# Fitting a nanobody to a winged helix-turn-helix protein

The starting design is a nanobody, a single antibody domain, with no settled predicted position on its target, a winged helix-turn-helix domain-containing protein. All structures and outcomes here are computed predictions, plausible but never measured.

Target sequence: MAGNIDPAPLPRNDVRRIYDLIAHSPTPLTLEQVTAQCPQYAPGQVYWACGTMVRQAIIRPQPAARSDRANPDPGFDVLLPFEENYIGWEDAK

Starting nanobody: QVQLVESGGGLVQPGRSLRLSCAASGYSIRYFHLAWYRQAPGKQRELVASITTDGSTNYADSVKGRFTISRDNGKNTVYLQMNSLKPEDTAVYYCNVEEFDYWGQGTQVTVSS

The two are predicted to dock like this:
């Protein structure tokens, strides 16, 4: 099955801008809110950046409330500083 | 709006097979680790199978050799092939995007003689 062609992953500096948006927000931003605030990037690029930072434990989705039904769109918590922890695709070569 | 919709559940006899699908909308699954969980009445939700962005898979011991997780990024869909079904497999099955903790509403699988 042929897949869709997705945009290239963002360079480190663009991922940092997304991290800074999340980290400096007074309230936790959801993935949809982050995407909406980054119209300069394709949505798939924002998804990749946020997913990569989650996999590297730099940010995490907020845990669901104890008694709730599913929280399908949690905001992000920041766990670690970007500069010391982020490994981009460029760095992995 | 992000949505995950499971389908393919039903009532089947032991030894039969079912194929579950989870269709995602609102974002591409290509970039995310995906999983199937299940929850039987009175029990905690448990991991059944997971698949990474590059296709590596992991299975609970209770389903290994009988269930196969797969993904089709072009159709934005993740699958669970369930062979040799047992009554112990009776549960609501949920698909999950691990990085964002997104869940579907679930599909019921009932294995009964």
């Amino acid at each position: 099955m042929a897949g869709n062609i997705d945009p290239a992953p963002l360079p480190r500096n663009d991922v940092r801008r997304i991290y800074d948006l999340i980290a400096h927000s007074p309230t936790p931003l959801t993935l949809e809110q982050v995407t909406a605030q980054c119209p300069q990037y394709a949505p798939g690029q924002v998804y990749w950046a946020c997913g990569t930072m989650v996999r590297q434990a730099i940010i995490r989705p907020q845990p669901a409330a104890r008694s709730d039904r599913a929280n399908p769109d949690p905001g992000f918590d920041v766990l670690l500083p970007f500069e010391e922890n982020y490994i981009g695709w460029e760095d992995a070569k | 709006q992000v949505q995950l919709v499971e389908s393919g559940g039903g009532l089947v006899q032991p030894g039969r097979s079912l194929r579950l699908s989870c269709a995602a909308s609102g974002y591409s699954i290509r970039y995310f680790h995906l999983a199937w969980y299940r929850q039987a009445p009175g029990k905690q939700r448990e991991l059944v199978a997971s698949i990474t962005t590059d296709g590596s898979t992991n299975y609970a011991d209770s389903v290994k050799g009988r269930f196969t997780i797969s993904r089709d990024n072009g159709k934005n869909t993740v699958y669970l092939q369930m062979n040799s079904l047992k009554p112990e497999d009776t549960a609501v099955y949920y698909c999950n995007v691990e990085e964002f903790d997104y869940w579907g509403q679930g599909t019921q699988v009932t294995v009964s003689s």

Residues are numbered sequentially along each chain, without an antibody numbering scheme. Each variant is made from, and compared with, the best design so far, called the baseline.

## The binding loops

Is binding up, down or flat after R to S at position 30, Y to F at 31, E to S at 99 and Y to V at 102? These binder residues, in the CDR1 and CDR3 loops, have no reliable contacts. Predicted binding is down. The variant's placement is uncertain too, so contacts cannot explain why.

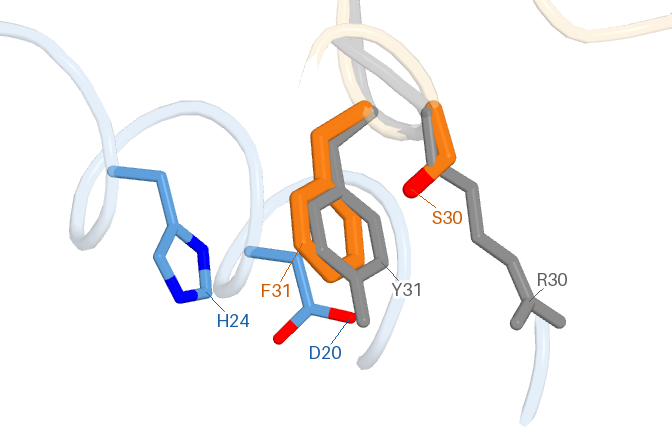
Y to F at 31 and R to S at 30 near target D20 and H24, with the old binder laid onto the new pose, old side chains gray, new ones orange and target residues blue. Throughout, dashed lines are the polar contacts of just the one model drawn; a bond that most other predictions lack is treated as absent in the text.

Does F to W at position 100, a CDR3 site with no established partner, help or hurt? It is predicted to hurt. The larger ring leaves the nanobody without a clear position.

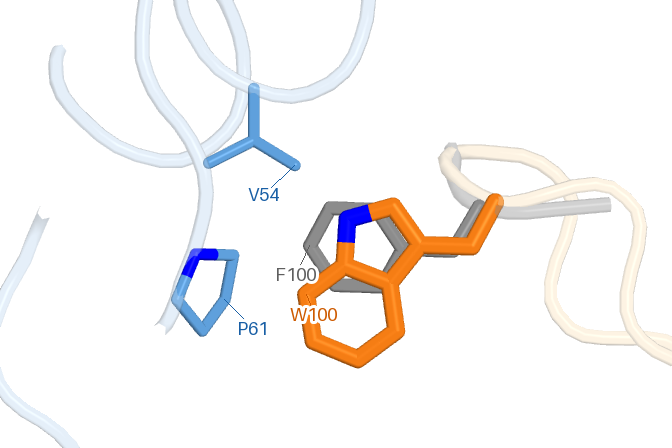
F to W at 100 beside target V54 and P61, with the old binder laid onto the new pose.

What does H to P at position 33, in CDR1 and also without a known partner, do to the interaction? It loosens the modelled interaction. Proline restricts the backbone and may distort the loop, but there is no dependable pose to check.

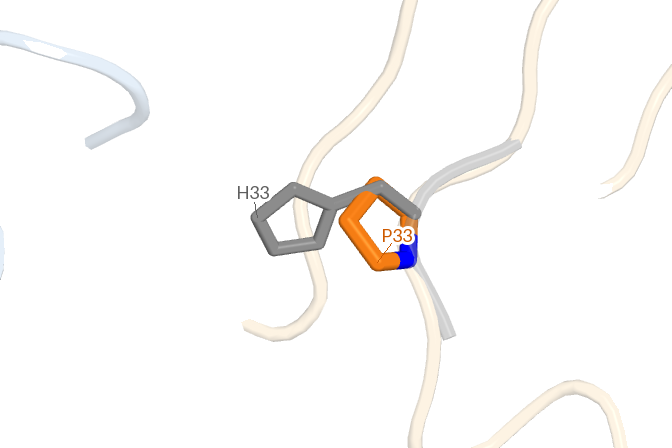
H to P at 33, with the old binder laid onto the new pose and no target residue close enough to draw.

What is the net effect of Y to F at position 31, T to M at 53 in CDR2, D to W at 101 and Y to R at 102, all on the still unplaced starting design? A net gain in predicted binding, and this variant becomes the baseline.

The nanobody now has a defined pose. Its F31 rests on target W48 and makes a backbone hydrogen bond to target R55, against which binder M53 also lies. Binder W101 covers target P61, and binder R102 forms salt bridges with target E32 and D73. Nonpolar packing and matched charges probably help, though no single substitution can take the credit.

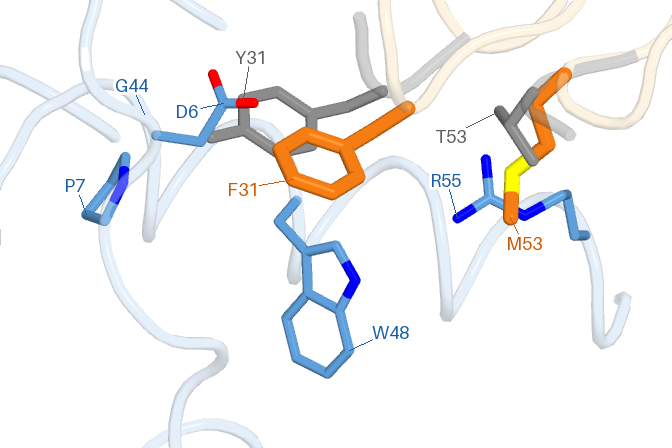
Y to F at 31 and T to M at 53, with target D6, P7, W48 and R55.

## CDR1 and CDR3 along the target's helices

What happens to binding with S to Q at position 28, F to Y at 31, F to H at 100 and R to Y at 102? In the baseline, S28 grazes target D6, F31 meets W48 and R55, F100 nestles among L31, Y47, C50 and G51, and R102 pairs with E32 and D73. Predicted binding gets weaker, and the pose becomes uncertain. Polar histidine may suit the largely nonpolar site at 100 poorly, but any of the substitutions could contribute.

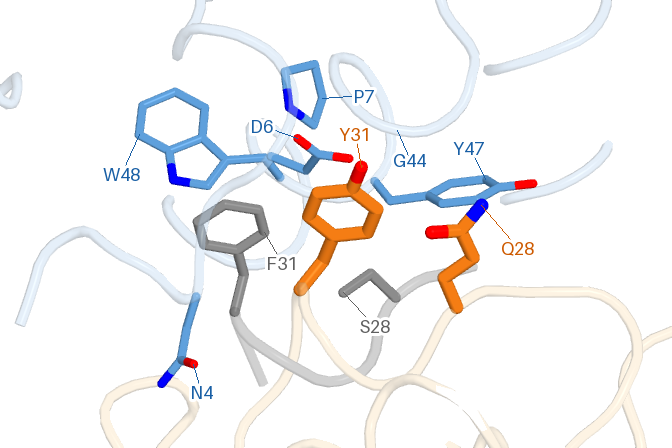
F to Y at 31 and S to Q at 28, with target D6, P7, Y47 and W48.

Is binding up, down or flat after Y to E at position 27, S to F at 28, F to S at 31 and E to P at 99? Binder Y27 leans on target Y47, S28 lies near D6, and F31 is against W48. Binder E99 runs along target G51 and V54 to a salt bridge with R55. Computed binding is sharply down, with no reliable pose. Losing aromatic packing and a charge pair while constraining CDR3 with proline is a plausible cause.

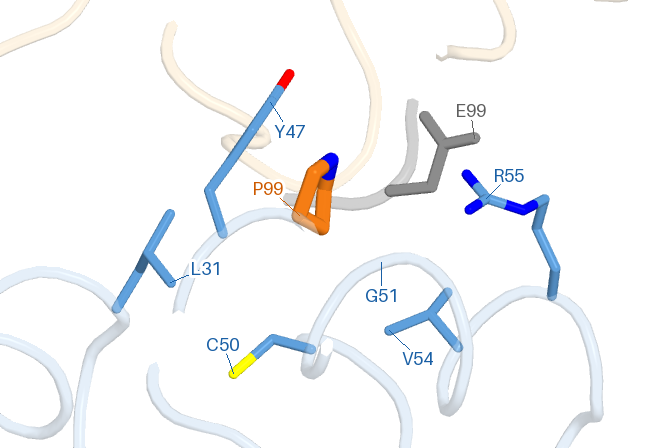
E to P at 99, with target Y47, G51, V54 and R55.

Does combining S to R at position 28, R to H at 30, F to W at 32 and E to L at 99 help or hurt? Binder S28 brushes target D6, R30 forms a salt bridge with it, F32 touches target Y47, and E99 pairs with target R55. The prediction is that it hurts badly, and the placement is lost. Like the previous variant, this one removes the acid facing R55, which suggests that the pairing matters without proving it.

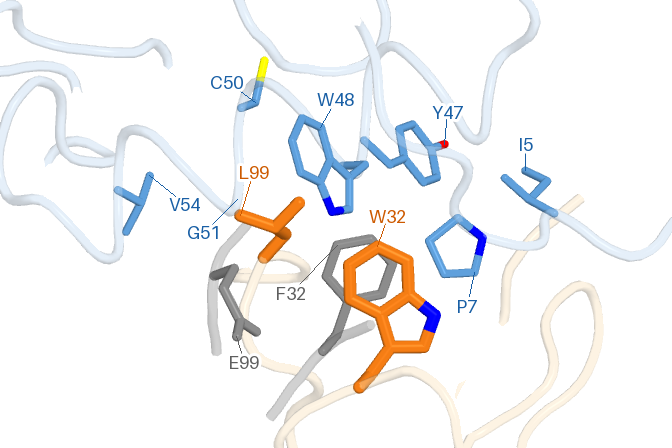
E to L at 99 and F to W at 32, with target Y47, W48, G51 and V54.

## Charges around the interface

What does R to I at position 102 do to the interaction, given the arginine's salt bridges to target E32 and D73? Nothing notable: the predicted interaction holds, and the baseline keeps R102. Isoleucine only skims target L31 and D73, and binder W103 loses its contact with target A70. The salt bridges appear dispensable in this baseline, perhaps because exposed charges are also well satisfied by water.

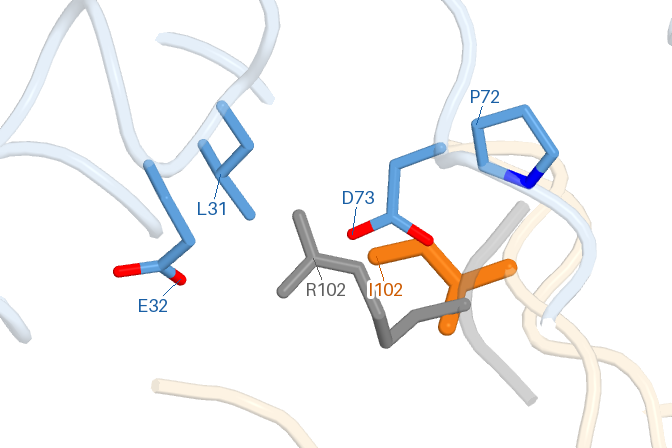
R to I at 102, with target L31, E32, P72 and D73.

What is the net effect of S to R at position 28, where serine just reaches target D6? A net loss in predicted binding. The arginine gains a salt bridge to D6, but binder E99 comes away from target V54. The long side chain may shift the fit enough to cost more than the new pairing offers.

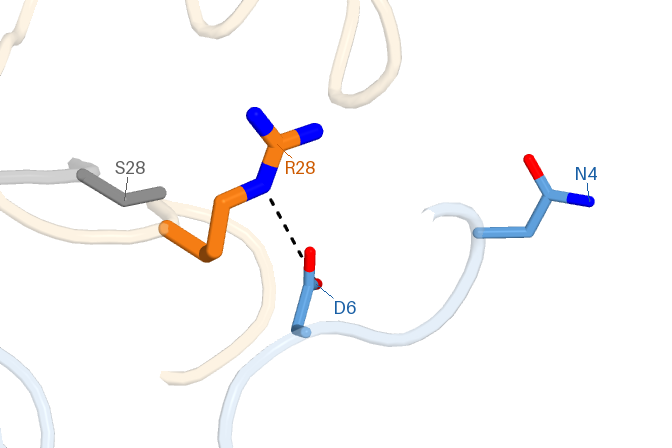
S to R at 28, with target N4 and D6.

What happens with E to R at position 98, a CDR3 residue in only glancing contact with target P61? Predicted binding improves, and R98 joins the baseline. It comes no more firmly against P61, so its own contacts do not explain the gain. Elsewhere, binder S28 gains packing with target I5 and binder R102 with target D73, while binder W103 leaves target A70. The effect may be indirect, through loop shape or overall charge.

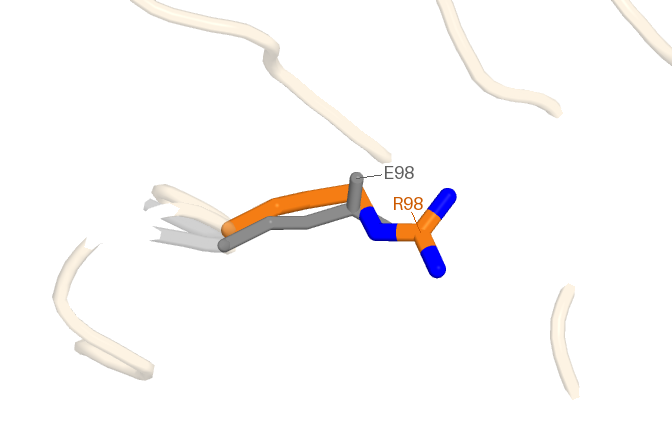
E to R at 98, with no target residue close enough to draw.

## The CDR1 face

Is binding up, down or flat after S to A at position 28, F to P at 31, F to G at 32 and H to R at 33? Binder S28 touches target I5 and hydrogen bonds to D6, F31 meets P7, W48 and R55, F32 rests on Y47, and H33 lies against R55. Predicted binding is far down, and the nanobody has no clear position. Removing the rings probably strips away packing, while proline and glycine may reshape the loop.

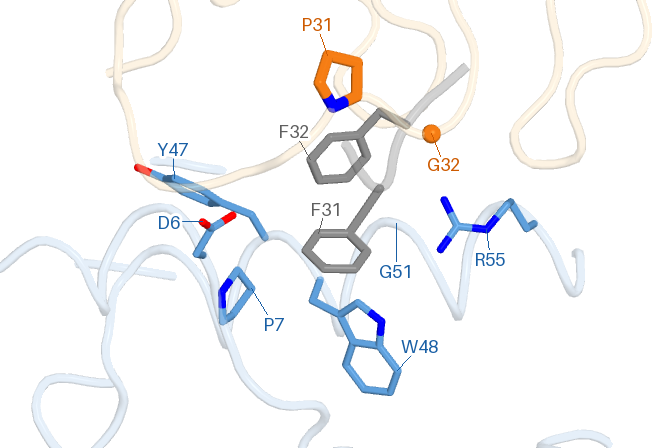
F to P at 31 and F to G at 32, with the variant laid onto the earlier pose near target P7, Y47, W48 and R55.

Does Y to I at position 27, where the tyrosine lies against target Y47, help or hurt? It helps in the prediction, and I27 is carried forward. Isoleucine keeps the Y47 contact, although binder S28 no longer packs against target I5. A compact nonpolar side chain seems sufficient here, but the contacts do not show why it does better.

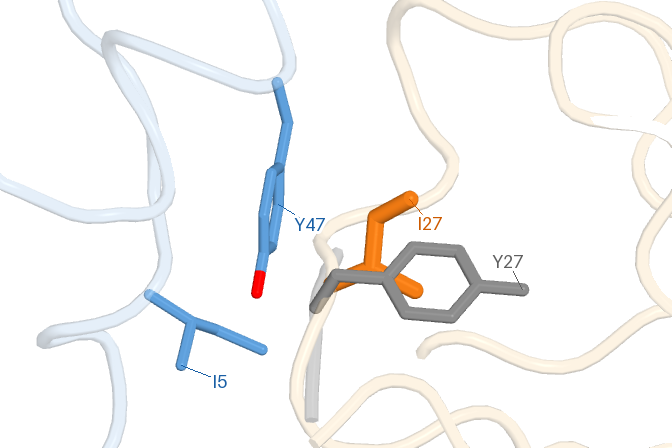
Y to I at 27, with target I5 and Y47.

What do R to G at position 30, F to V at 31, H to N at 33 and L to M at 34 do to the interaction? In this baseline R30 and L34 have no lasting target contact, H33 only grazes target R55, and F31 meets target P7, W48 and R55. They tighten the modelled interaction, and all are kept.

Binder V31 gives up W48 but retains P7 and the backbone hydrogen bond to R55, while G30, N33 and M34 make little or no contact. New backbone hydrogen bonds join binder V2 to target E32 and binder G26 to target Y47, and binder S28 settles against target P7. Smaller side chains may let the loop seat better, though their separate contributions are unknown.

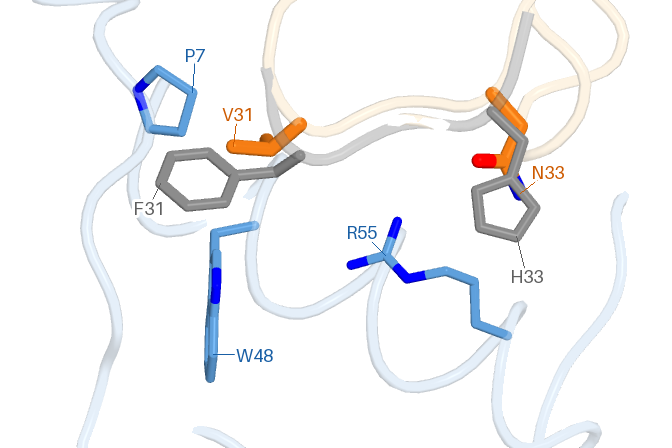
F to V at 31 and H to N at 33, with target P7, W48 and R55.

## CDR3 and the acidic patch

What is the net effect of R to L at position 102, where arginine pairs with target E32 and D73 and also lies along D73? A net loss in computed binding. Leucine keeps the packing against D73, but the salt bridges go, as does the hydrogen bond from binder V2 to E32. Isoleucine was tolerated before that bond appeared, so arginine may matter more in the present arrangement.

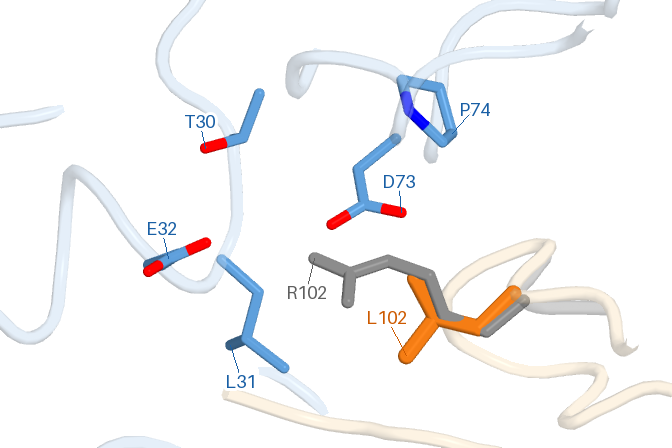
R to L at 102, with target L31, E32, D73 and P74.

What happens if we go with R to Y at position 102, replacing the same arginine at the same acids? Predicted binding gets much weaker. Tyrosine packs against target L31, D73 and P74, yet the salt bridges and the binder's V2 hydrogen bond are again missing. A bulky neutral ring apparently cannot make up for that polar network.

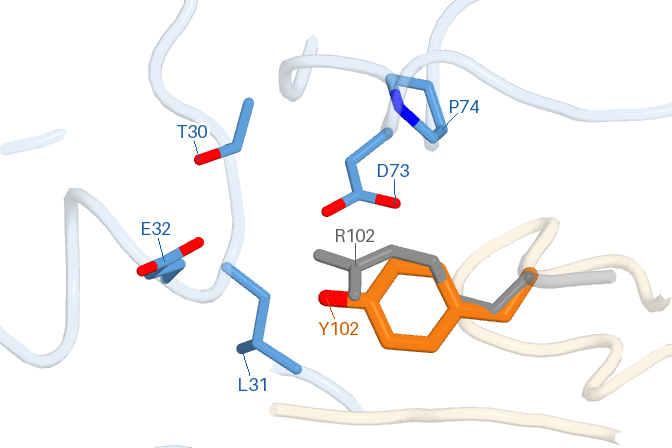
R to Y at 102, with target L31, E32, D73 and P74.

Is binding up, down or flat after I to Y at position 27, V to Y at 31, R to E at 98 and R to Y at 102, each restoring a starting residue? Binder I27 touches target Y47, V31 meets P7 and R55, R98 has no steady partner, and R102 pairs with E32 and D73. Predicted binding is steeply down.

Binder Y27 keeps target Y47, Y31 trades P7 for D6 and W48 while holding its bond to R55, and Y102 rests on L31. New packing appears, including binder W101 against target P63, but the backbone hydrogen bonds of binder V2 and G26 disappear. Y102 alone causes a large predicted loss, so the share of the other substitutions is unclear.

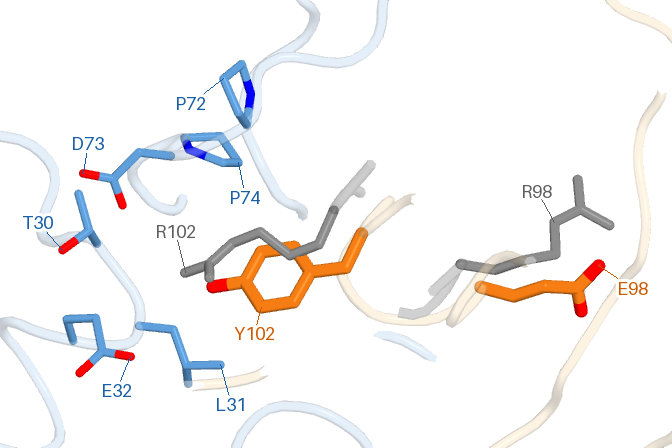
R to Y at 102 and R to E at 98, with target L31, E32, D73 and P74.

## The whole interface

The best design carries I27, G30, V31, N33, M34, M53, R98, W101 and R102. Its predicted binding is far better than the start's, and its interface is modelled with confidence.

Final nanobody: QVQLVESGGGLVQPGRSLRLSCAASGISIGVFNMAWYRQAPGKQRELVASITMDGSTNYADSVKGRFTISRDNGKNTVYLQMNSLKPEDTAVYYCNVREFWRWGQGTQVTVSS

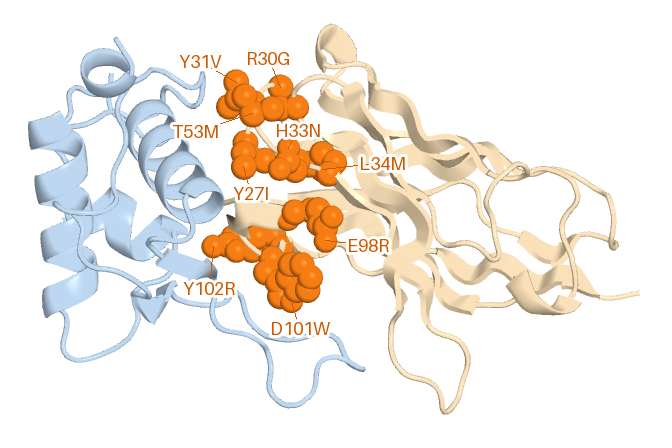
The final complex, with the target pale blue, the binder pale orange and side chains that differ from the start as orange spheres.

The predictions favor a CDR3 that combines nonpolar packing with matched charges. That means an acid at 99 facing target R55, phenylalanine at 100 among target L31, Y47, C50, G51 and F76, tryptophan at 101 on target P61, and arginine at 102 by target E32 and D73. Arginine is also preferred to glutamate at 98, despite making little contact.

In CDR1, they favor compact nonpolar residues at 27 and 31, against target Y47 and P7, with a small serine at 28 and phenylalanine at 32. Methionine at 53 rests on target R55, and hydrogen bonds from binder Q1, V2, G26 and V31 complete the fit. The preferences at 31, 32, 53, 99 and 101 rest only on combined substitutions.

They argue against arginine at 28, leucine or tyrosine at 102 in the final setting, proline in the loops, and combinations that remove E99 or F100.